Shaping a Minibinder Against RPABC2

The target is a probable RPABC2, a subunit shared by eukaryotic RNA polymerases I, II and III. The site is a mostly helical surface bordered by a short strand and loops.

Target sequence: MSSDNEAGNDSYSMSEDSNNEDLVIDYYDDLGVDNYIEEKEIKGDDRTTTRFMTKYEKARVLGTRALQISMNAPVFVPLNGMTDALEIAMAELKAGKIPFIIRRRLPNGSYEDWKVSELIVE

Starting binder, 93 residues: MSEREERLAERLEEILREVVEELSPYYEDPGDEAFSESFIEDLKRIPVEPAILAALFAVKFLLMMYGGEWSDETVEFIKEAIEELEELYAEAR

Predicted starting complex, target first:
């Protein structure tokens, strides 16, 4: 019986960015009620919210990323003479290089996690 | 938290809530208000100096990209809020 030839998949899955400590757009508040957690993550193709990054998601992501850049975080795009942290962050966003996850909380208490890199940025 | 940092943080939140209220007629999605509350709460979890700077970047981005959609009065309000944030940042260092 031959083994699966998925060695690449198993060997290469270490880079899922599982350690991403993410910007979360979420009303997940520490109320005094033990956080009754009936919330479920809606994953993958079951997600129903827009594939477009909203204006205010952009503002929040860029504010936080520009702060990181102003504090000498590594930059993920060629600088090409740019020195302004917000401008650099905008270039990273357009290139899909910002390693953040946005959490969208739904009315029923469920949530969807969207990588910034998978959202459409207009 | 020192009394100075607490005062600066309270002023930051006040300014941001005024910005959110001024921009609310322009929100497009039902969840746009969640941005405002969630962002403000996140900024309370970090030191006040970087929090002011993150707020400055976010509000400047909104003005730069979407200010053309706003009334002249709203644009001037947001420009003034940015000036207040810049003064607050200078005080916080």
């Amino acid at each position: 019986m031959s083994s699966d030839n998925e060695a690449g998949n198993d060997s290469y899955s270490m880079s899922e960015d599982s350690n991403n400590e993410d910007l979360v757009i979420d009303y997940y508040d520490d109320l005094g009620v033990d956080n009754y957690i009936e919330e479920k993550e809606i994953k993958g193709d079951d997600r129903t919210t827009t594939r477009f990054m909203t204006k205010y998601e952009k503002a929040r992501v860029l504010g936080t990323r520009a702060l990181q850049i102003s504090m000498n975080a590594p930059v993920f795009v060629p600088l090409n003479g740019m020195t302004d942290a917000l401008e650099i962050a905008m270039a990273e966003l357009k290139a899909g290089k910002i390693p953040f996850i946005i959490r969208r909380r739904l009315p029923n208490g469920s949530y969807e996690d969207w990588k910034v890199s998978e959202l459409i940025v207009e | 938290m020192s009394e100075r940092e607490e005062r600066l943080a309270e002023r930051l939140e006040e300014i941001l809530r005024e910005v959110v209220e001024e921009l609310s007629p322009y929100y497009e999605d039902p969840g746009d208000e969640a941005f405002s509350e969630s962002f403000i709460e996140d900024l309370k979890r970090i030191p006040v100096e970087p929090a002011i700077l993150a707020a400055l970047f976010a509000v400047k981005f909104l003005l730069m990209m979407y200010g053309g959609e706003w009334s002249d009065e709203t644009v001037e309000f947001i420009k003034e809020a940015i000036e207040e944030l810049e003064e607050l940042y200078a005080e916080a260092r």

One helical stretch of the target runs from Lys55, Tyr56, Lys58 and Arg60, past Gly63 and Thr64, to Leu67 and Met71. Another supplies Ala85, Leu86 and Met90. The binder faces them mainly with its second and third helices. All structures and binding outcomes here are computer predictions rather than measurements. Each variant is made from, and compared with, the best design so far, called the parent sequence.

In the first variant, Ala54Glu/Met64Ile renders the binder stickier toward the target, as modelled. Both positions lie in helix 3. Ala54 rests only on target Leu67, whereas the longer glutamate also reaches Gly63 and Thr64 and forms a hydrogen bond with the threonine. Ile64 gives up the methionine's contact with target Met90, which binder Met65 takes over. The hydrogen bond is a plausible source of the gain, although neither edit is tested alone. Both are carried forward.

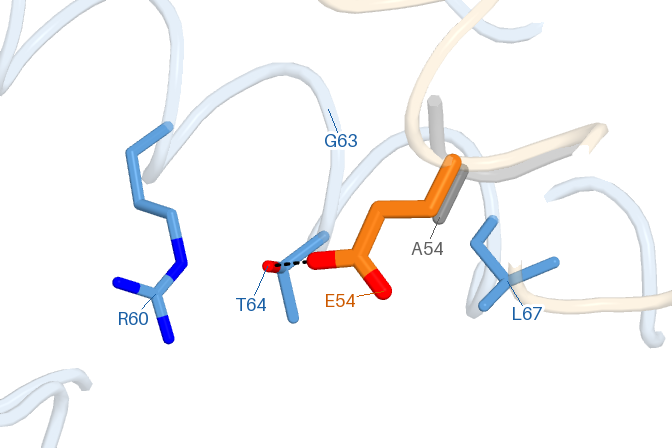
Ala54Glu, with the old side chain in gray, the new one in orange, and target Arg60, Gly63, Thr64 and Leu67 in blue. Throughout, dashed lines are the polar contacts of just the one model drawn; the description keeps to bonds found in a majority of the models.

The binder is next altered by Lys60Tyr/Phe61Ala. Its predicted grip on the target is thereby greatly loosened. From helix 3, Phe61 spans target Lys58, Ala59, Leu62, Leu86 and Met90, a largely nonpolar patch suited to an aromatic ring. Alanine retains only Leu86, and the binder shifts. The new tyrosine also leans on target Leu86, but apparently cannot replace the lost packing.

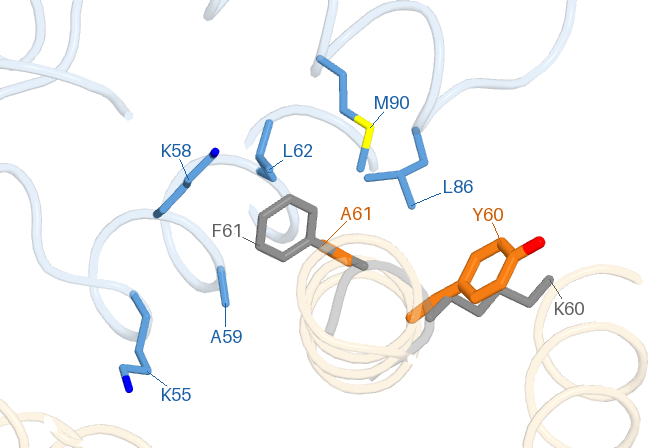
Phe61Ala and Lys60Tyr beside target Lys58, Ala59, Leu62, Leu86 and Met90.

Swapped into the parent sequence, Met65Glu boosts predicted binding. This helix 3 methionine lies against target Met90, which the glutamate only grazes, so the contacts do not explain the gain. A charged side chain may simply be more comfortable at the edge of the interface. Glu65 joins the parent sequence.

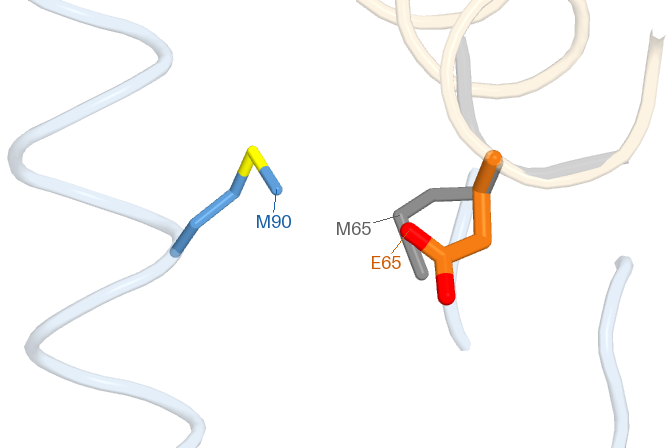
Met65Glu near target Met90, with the old binder laid onto the new pose.

Phe57Ser is predicted to render the binder far less sticky. In helix 3, Phe57 covers target Gly63, Ala66, Leu67, Ser70, Ala85 and Leu86, where the small glycine and alanine leave room for a broad ring. Short, polar serine merely brushes Gly63, Ala66 and Leu86, probably leaving this hollow unfilled.

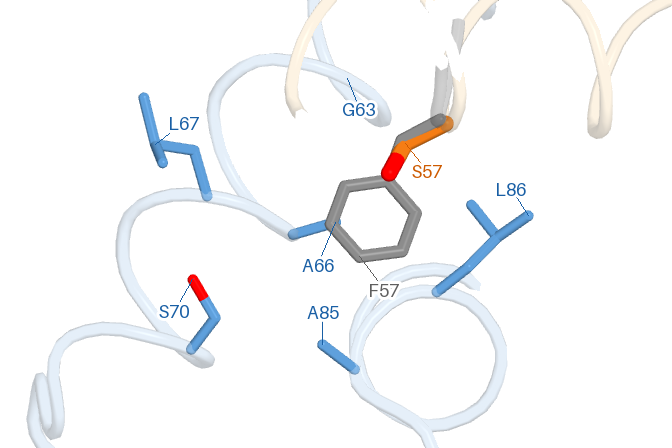
Phe57Ser among target Gly63, Ala66, Leu67, Ser70, Ala85 and Leu86.

With Phe39His/Leu62Ala, the binder's computed grip is much weakened. In helix 2, histidine preserves the contact of Phe39 with target Arg60. In helix 3, alanine scarcely reaches target Tyr56 and Ala59, against which Leu62 nestles. The binder shifts, its Glu28 loses a salt bridge to target Lys55, and its Tyr66 trades a hydrogen bond to target Lys58 for one to the Lys55 backbone. The missing leucine is the likelier cause, though histidine may contribute.

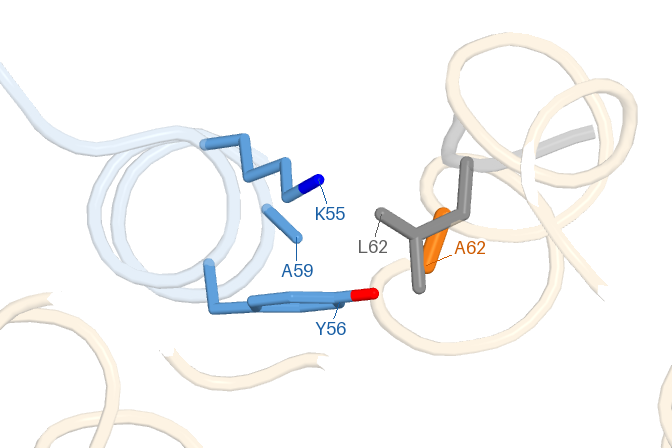
Leu62Ala facing target Lys55, Tyr56 and Ala59.

Introduced into the parent sequence, Phe35Leu/Phe57Tyr severely impairs modelled binding. Phe35, in helix 2, touches target Tyr27, Tyr56 and Arg60, while leucine reaches only Tyr56. Tyr57 keeps the neighbors of Phe57 but brings a hydroxyl into a mostly nonpolar hollow. Reduced packing at one position, a buried polar group at the other, or both could be responsible.

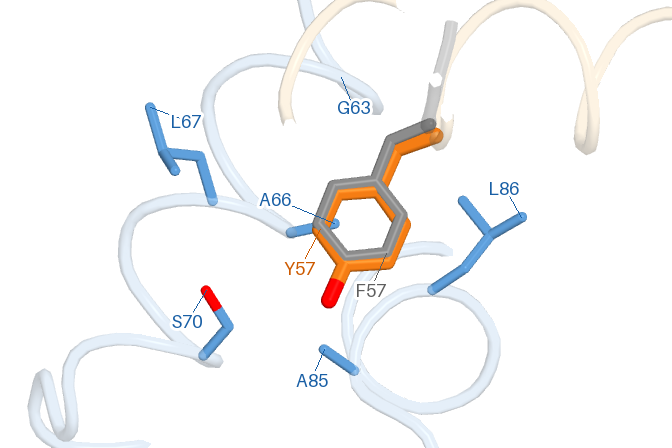
Phe57Tyr with target Gly63, Ala66, Leu67, Ser70, Ala85 and Leu86.

In the next variant, Asp32Glu/Asp42Glu makes the binder less sticky in the prediction. Both helix 2 side chains keep their charge and grow by one carbon. Glu32 still meets target Tyr56, and Glu42 retains the salt bridge to target Arg60 but no longer lies against it. Binder Glu28 and Glu69 also lose their salt bridges to target Lys55. Length, it seems, matters even when charge is conserved.

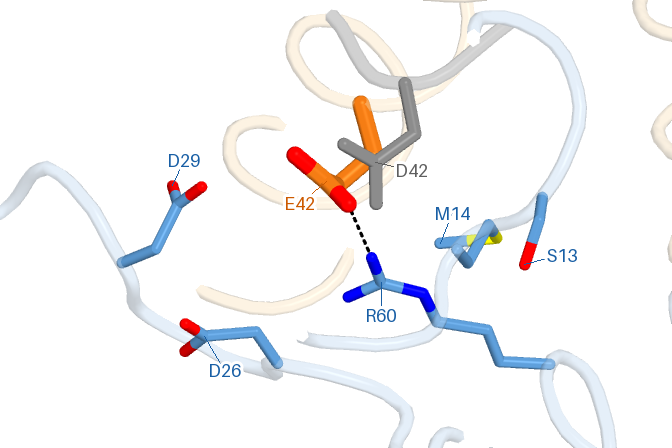
Asp42Glu near target Met14, Asp26, Asp29 and Arg60.

The binder is altered by Phe39Trp, and its predicted grip stays about as it was. Either ring extends from helix 2 onto target Arg60, as aromatic faces often do with arginine. The larger ring finds no additional partner, and Phe39 is retained.

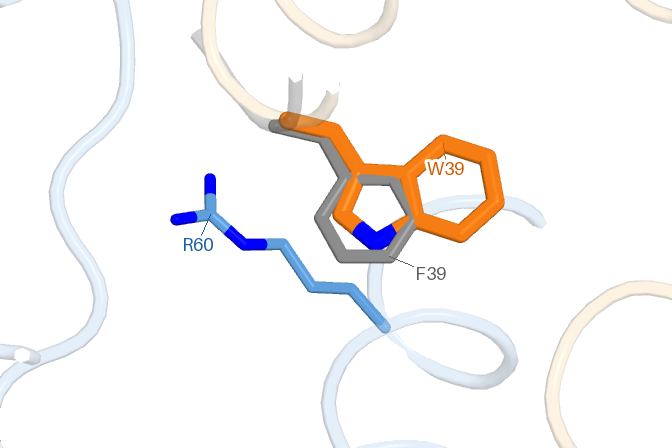
Phe39Trp beside target Arg60.

Placed in the parent sequence, Leu62Phe sharply reduces computed binding. The ring keeps the leucine's contacts with target Tyr56 and Ala59 and adds Lys55, but binder Tyr66 loses its hydrogen bond to target Lys58. Together with the earlier alanine variant, this suggests a space sized for leucine, where a larger or smaller residue disturbs its neighbors.

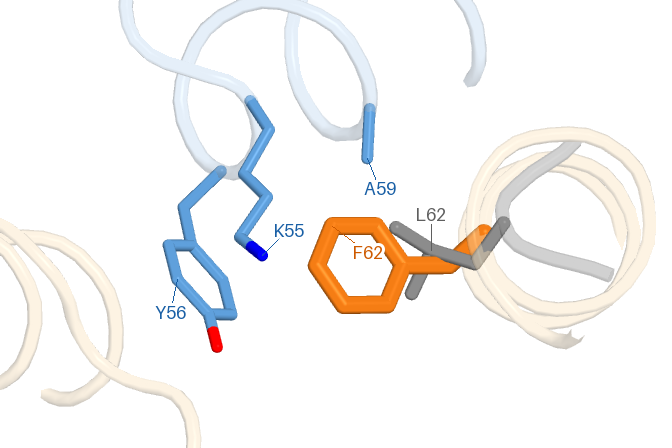
Leu62Phe facing target Lys55, Tyr56 and Ala59.

Phe35Tyr/Glu65Arg leaves the modelled binder about as sticky as before. Tyr35 only skims target Thr54, Tyr56 and Glu57, giving up the closer packing of phenylalanine. Arg65 forms a hydrogen bond to the backbone of target Glu122 but brings its positive charge near target Lys58. Gains and losses may cancel, and neither edit is kept.

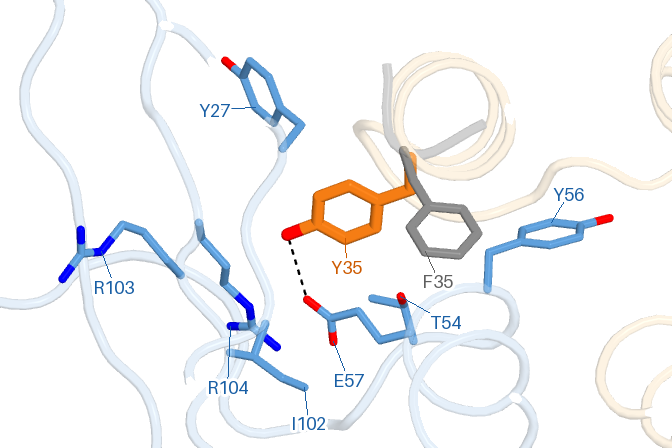
Phe35Tyr among target residues including Tyr27, Thr54, Tyr56 and Glu57.

The binder is altered by Pro50Gln/Phe57His. Its expected grip is thereby loosened. Early in helix 3, glutamine adds target Met71 to the proline's contact with Leu67. Histidine, smaller and more polar than phenylalanine, holds only target Ala66 and Leu86. Poorer coverage of the hollow is a reasonable explanation, though the glutamine's share is unknown.

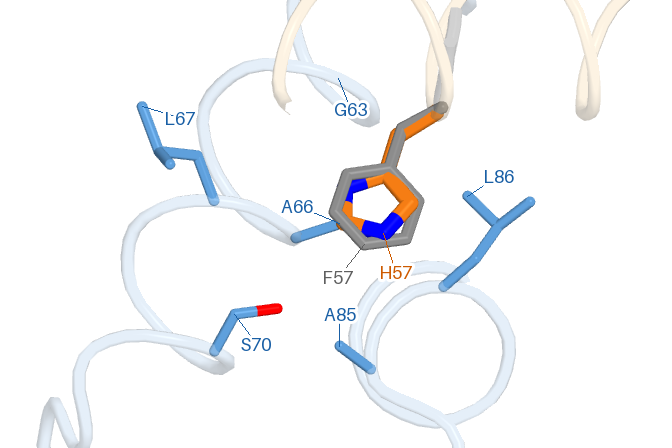
Phe57His with target Gly63, Ala66, Leu67, Ser70, Ala85 and Leu86.

Swapped in alone, Pro50Ile impairs predicted binding. Isoleucine keeps target Leu67 and gains Met71, a seemingly suitable nonpolar match, so the contacts do not account for the loss. Its branched side chain may fit the start of the helix less well than proline.

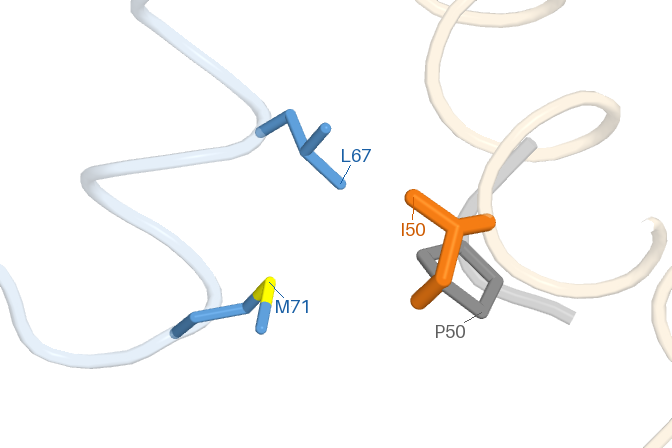
Pro50Ile next to target Leu67 and Met71.

Asp42Asn/Phe57Gln is computed to make the binder far less sticky. The variant cannot be placed reliably on the target, so its contacts are unknown. Chemically, asparagine lacks the charge that pairs Asp42 with target Arg60, and glutamine lacks the ring that covers target Gly63 and Ala66. Either loss could matter.

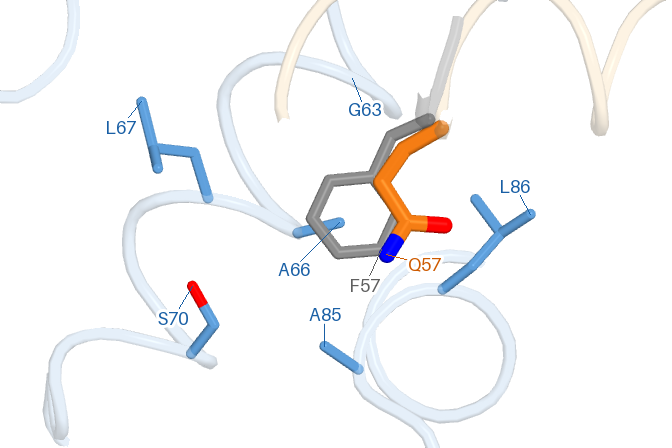
Phe57Gln shown with target Gly63, Ala66, Leu67, Ser70, Ala85 and Leu86.

When the binder is altered by Ile64Val, its predicted grip slackens greatly. Ile64 makes only glancing contact with target Leu86, and valine has no consistent target partner. Binder Tyr66 again loses its hydrogen bond to target Lys58. So large an effect from one carbon may be indirect, perhaps through the seating of helix 3.

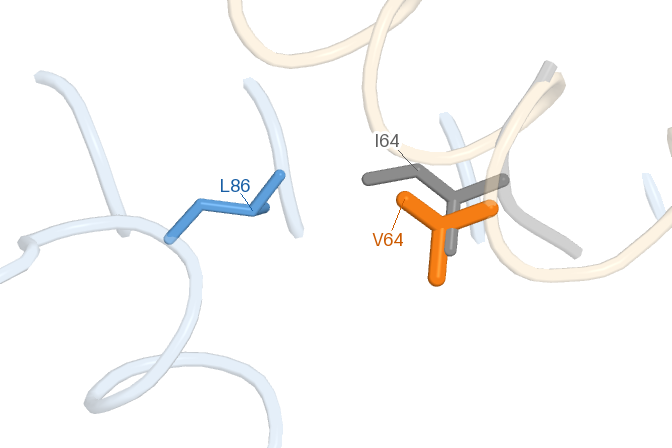
Ile64Val near target Leu86.

Substituted into the parent sequence, Phe57Tyr/Phe61Asn greatly impairs computed binding. No dependable bound arrangement emerges from which to read contacts. Both edits add polarity where the parent's rings meet the nonpolar surface around target Leu86, and burying polar groups there is probably costly.

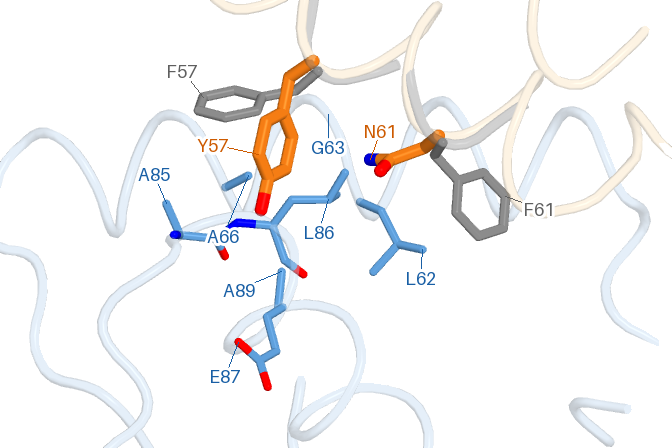
Phe57Tyr and Phe61Asn laid onto the earlier design's pose, near target Leu62, Gly63, Ala66, Ala85 and Leu86.

Asp32Asn renders the binder neither clearly more nor less sticky, by prediction. The similarly sized asparagine rests on target Tyr56 as aspartate does. At target Lys55, the salt bridge from binder Glu28 is lost while binder Tyr27 gains a contact. The charge at position 32 appears dispensable, but the edit is not adopted.

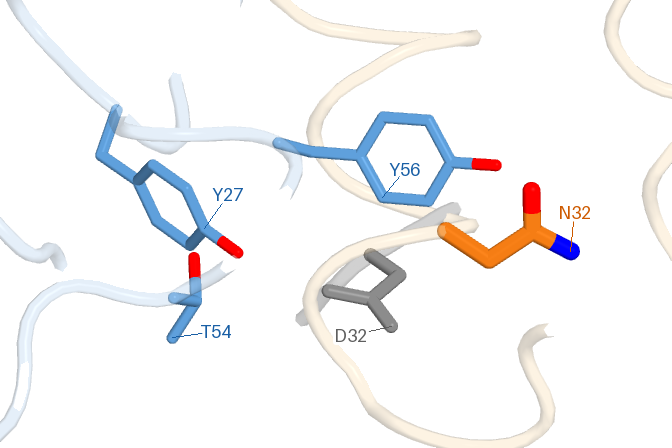
Asp32Asn beside target Tyr27, Thr54 and Tyr56.

The binder is altered by Pro30Glu/Pro50Ala. Its modelled grip is essentially unchanged. Position 30, in the loop before helix 2, makes no lasting target contact with either residue, and Ala50 preserves the contact with target Leu67. Neither proline seems strictly required, although both stay in the parent sequence.

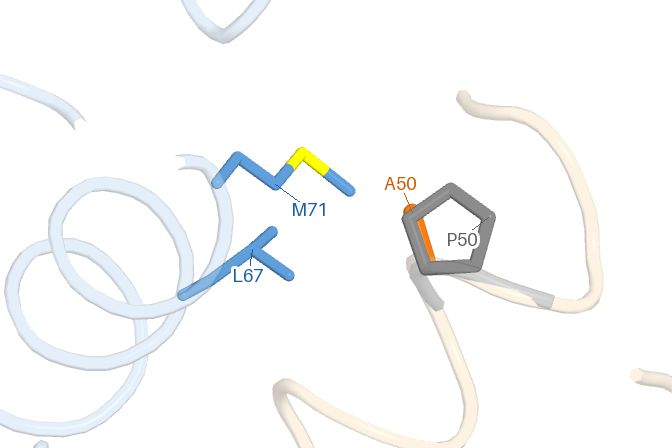
Pro50Ala next to target Leu67 and Met71.

Swapped into the parent sequence, Pro30Ile severely impairs predicted binding. The variant has no trustworthy placement, and since Pro30 has no regular target partner, contacts offer no explanation. Glutamate is tolerated in the preceding pair, so the trouble may be specific to a branched, hydrophobic residue in this loop.

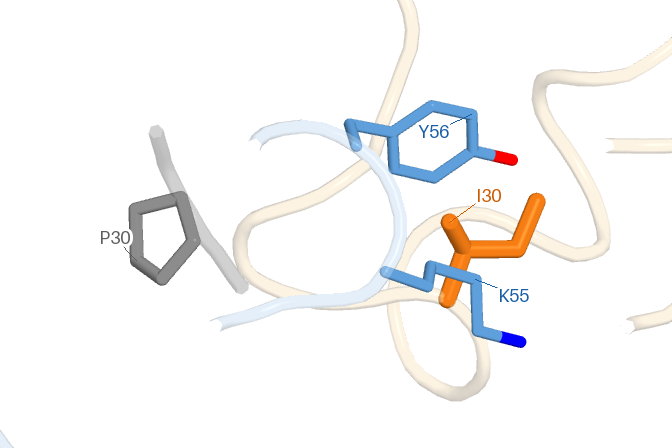
Pro30Ile laid onto the earlier design's pose, with target Lys55 and Tyr56.

Ser36Leu/Pro50Lys is predicted to render the binder stickier toward the target. In helix 2, Ser36 has no persistent target contact, whereas leucine settles against the ring of target Tyr56. Lys50 keeps target Leu67 and adds Met71, presumably through its long hydrocarbon stem. Glutamine and isoleucine also reach Met71 in variants that fare worse, which points toward the leucine, but neither edit is isolated. Both are kept.

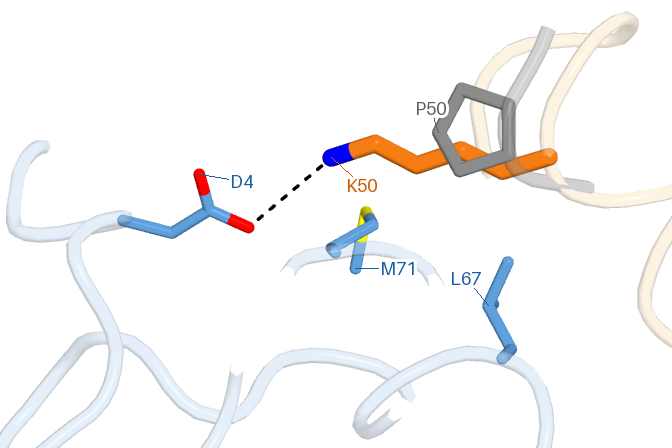
Pro50Lys with target Asp4, Leu67 and Met71.

This variant is the best overall. It carries Ser36Leu/Pro50Lys/Ala54Glu/Met64Ile/Met65Glu, has a confidently modelled interface, and is predicted to bind far better than the starting design.

Final sequence: MSEREERLAERLEEILREVVEELSPYYEDPGDEAFLESFIEDLKRIPVEKAILEALFAVKFLLIEYGGEWSDETVEFIKEAIEELEELYAEAR

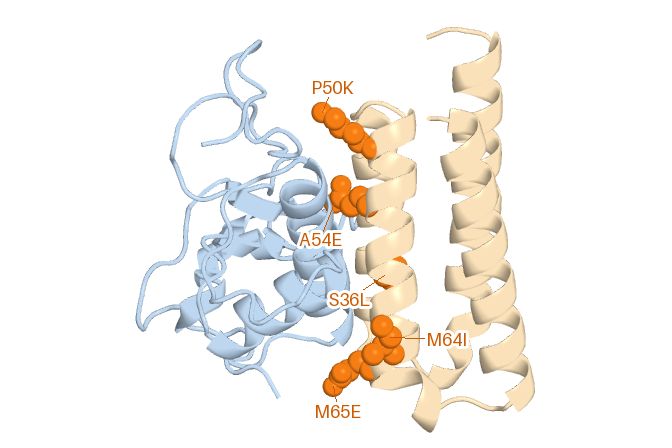
The final complex, with the target in pale blue, the binder in pale orange, and side chains that differ from the start as orange spheres.

Against this target, the predictions favor a closely fitted nonpolar core on binder helix 3: Phe57 over target Gly63 and Ala66, Phe61 against target Leu62, Leu86 and Met90, and Leu62 on target Tyr56 and Ala59. Helix 2 contributes aromatic rings at positions 35 and 39 and a leucine at 36, gathered around target Tyr56 and Arg60. Polar pairs surround this core, joining binder Asp42 to target Arg60, binder Glu54 to target Thr64, binder Tyr66 to target Lys58, and binder Glu28 and Glu69 to target Lys55.

At the binder's margins, the predictions prefer glutamate to methionine at 65, accept lysine or alanine at 50 in the pairs tried, and disfavor isoleucine at 30 or 50, valine at 64, and lengthening the aspartates at 32 and 42 together. Most consistently, they disfavor variants that shrink or add polarity to the rings at 57 and 61, or change the size of the leucine at 62.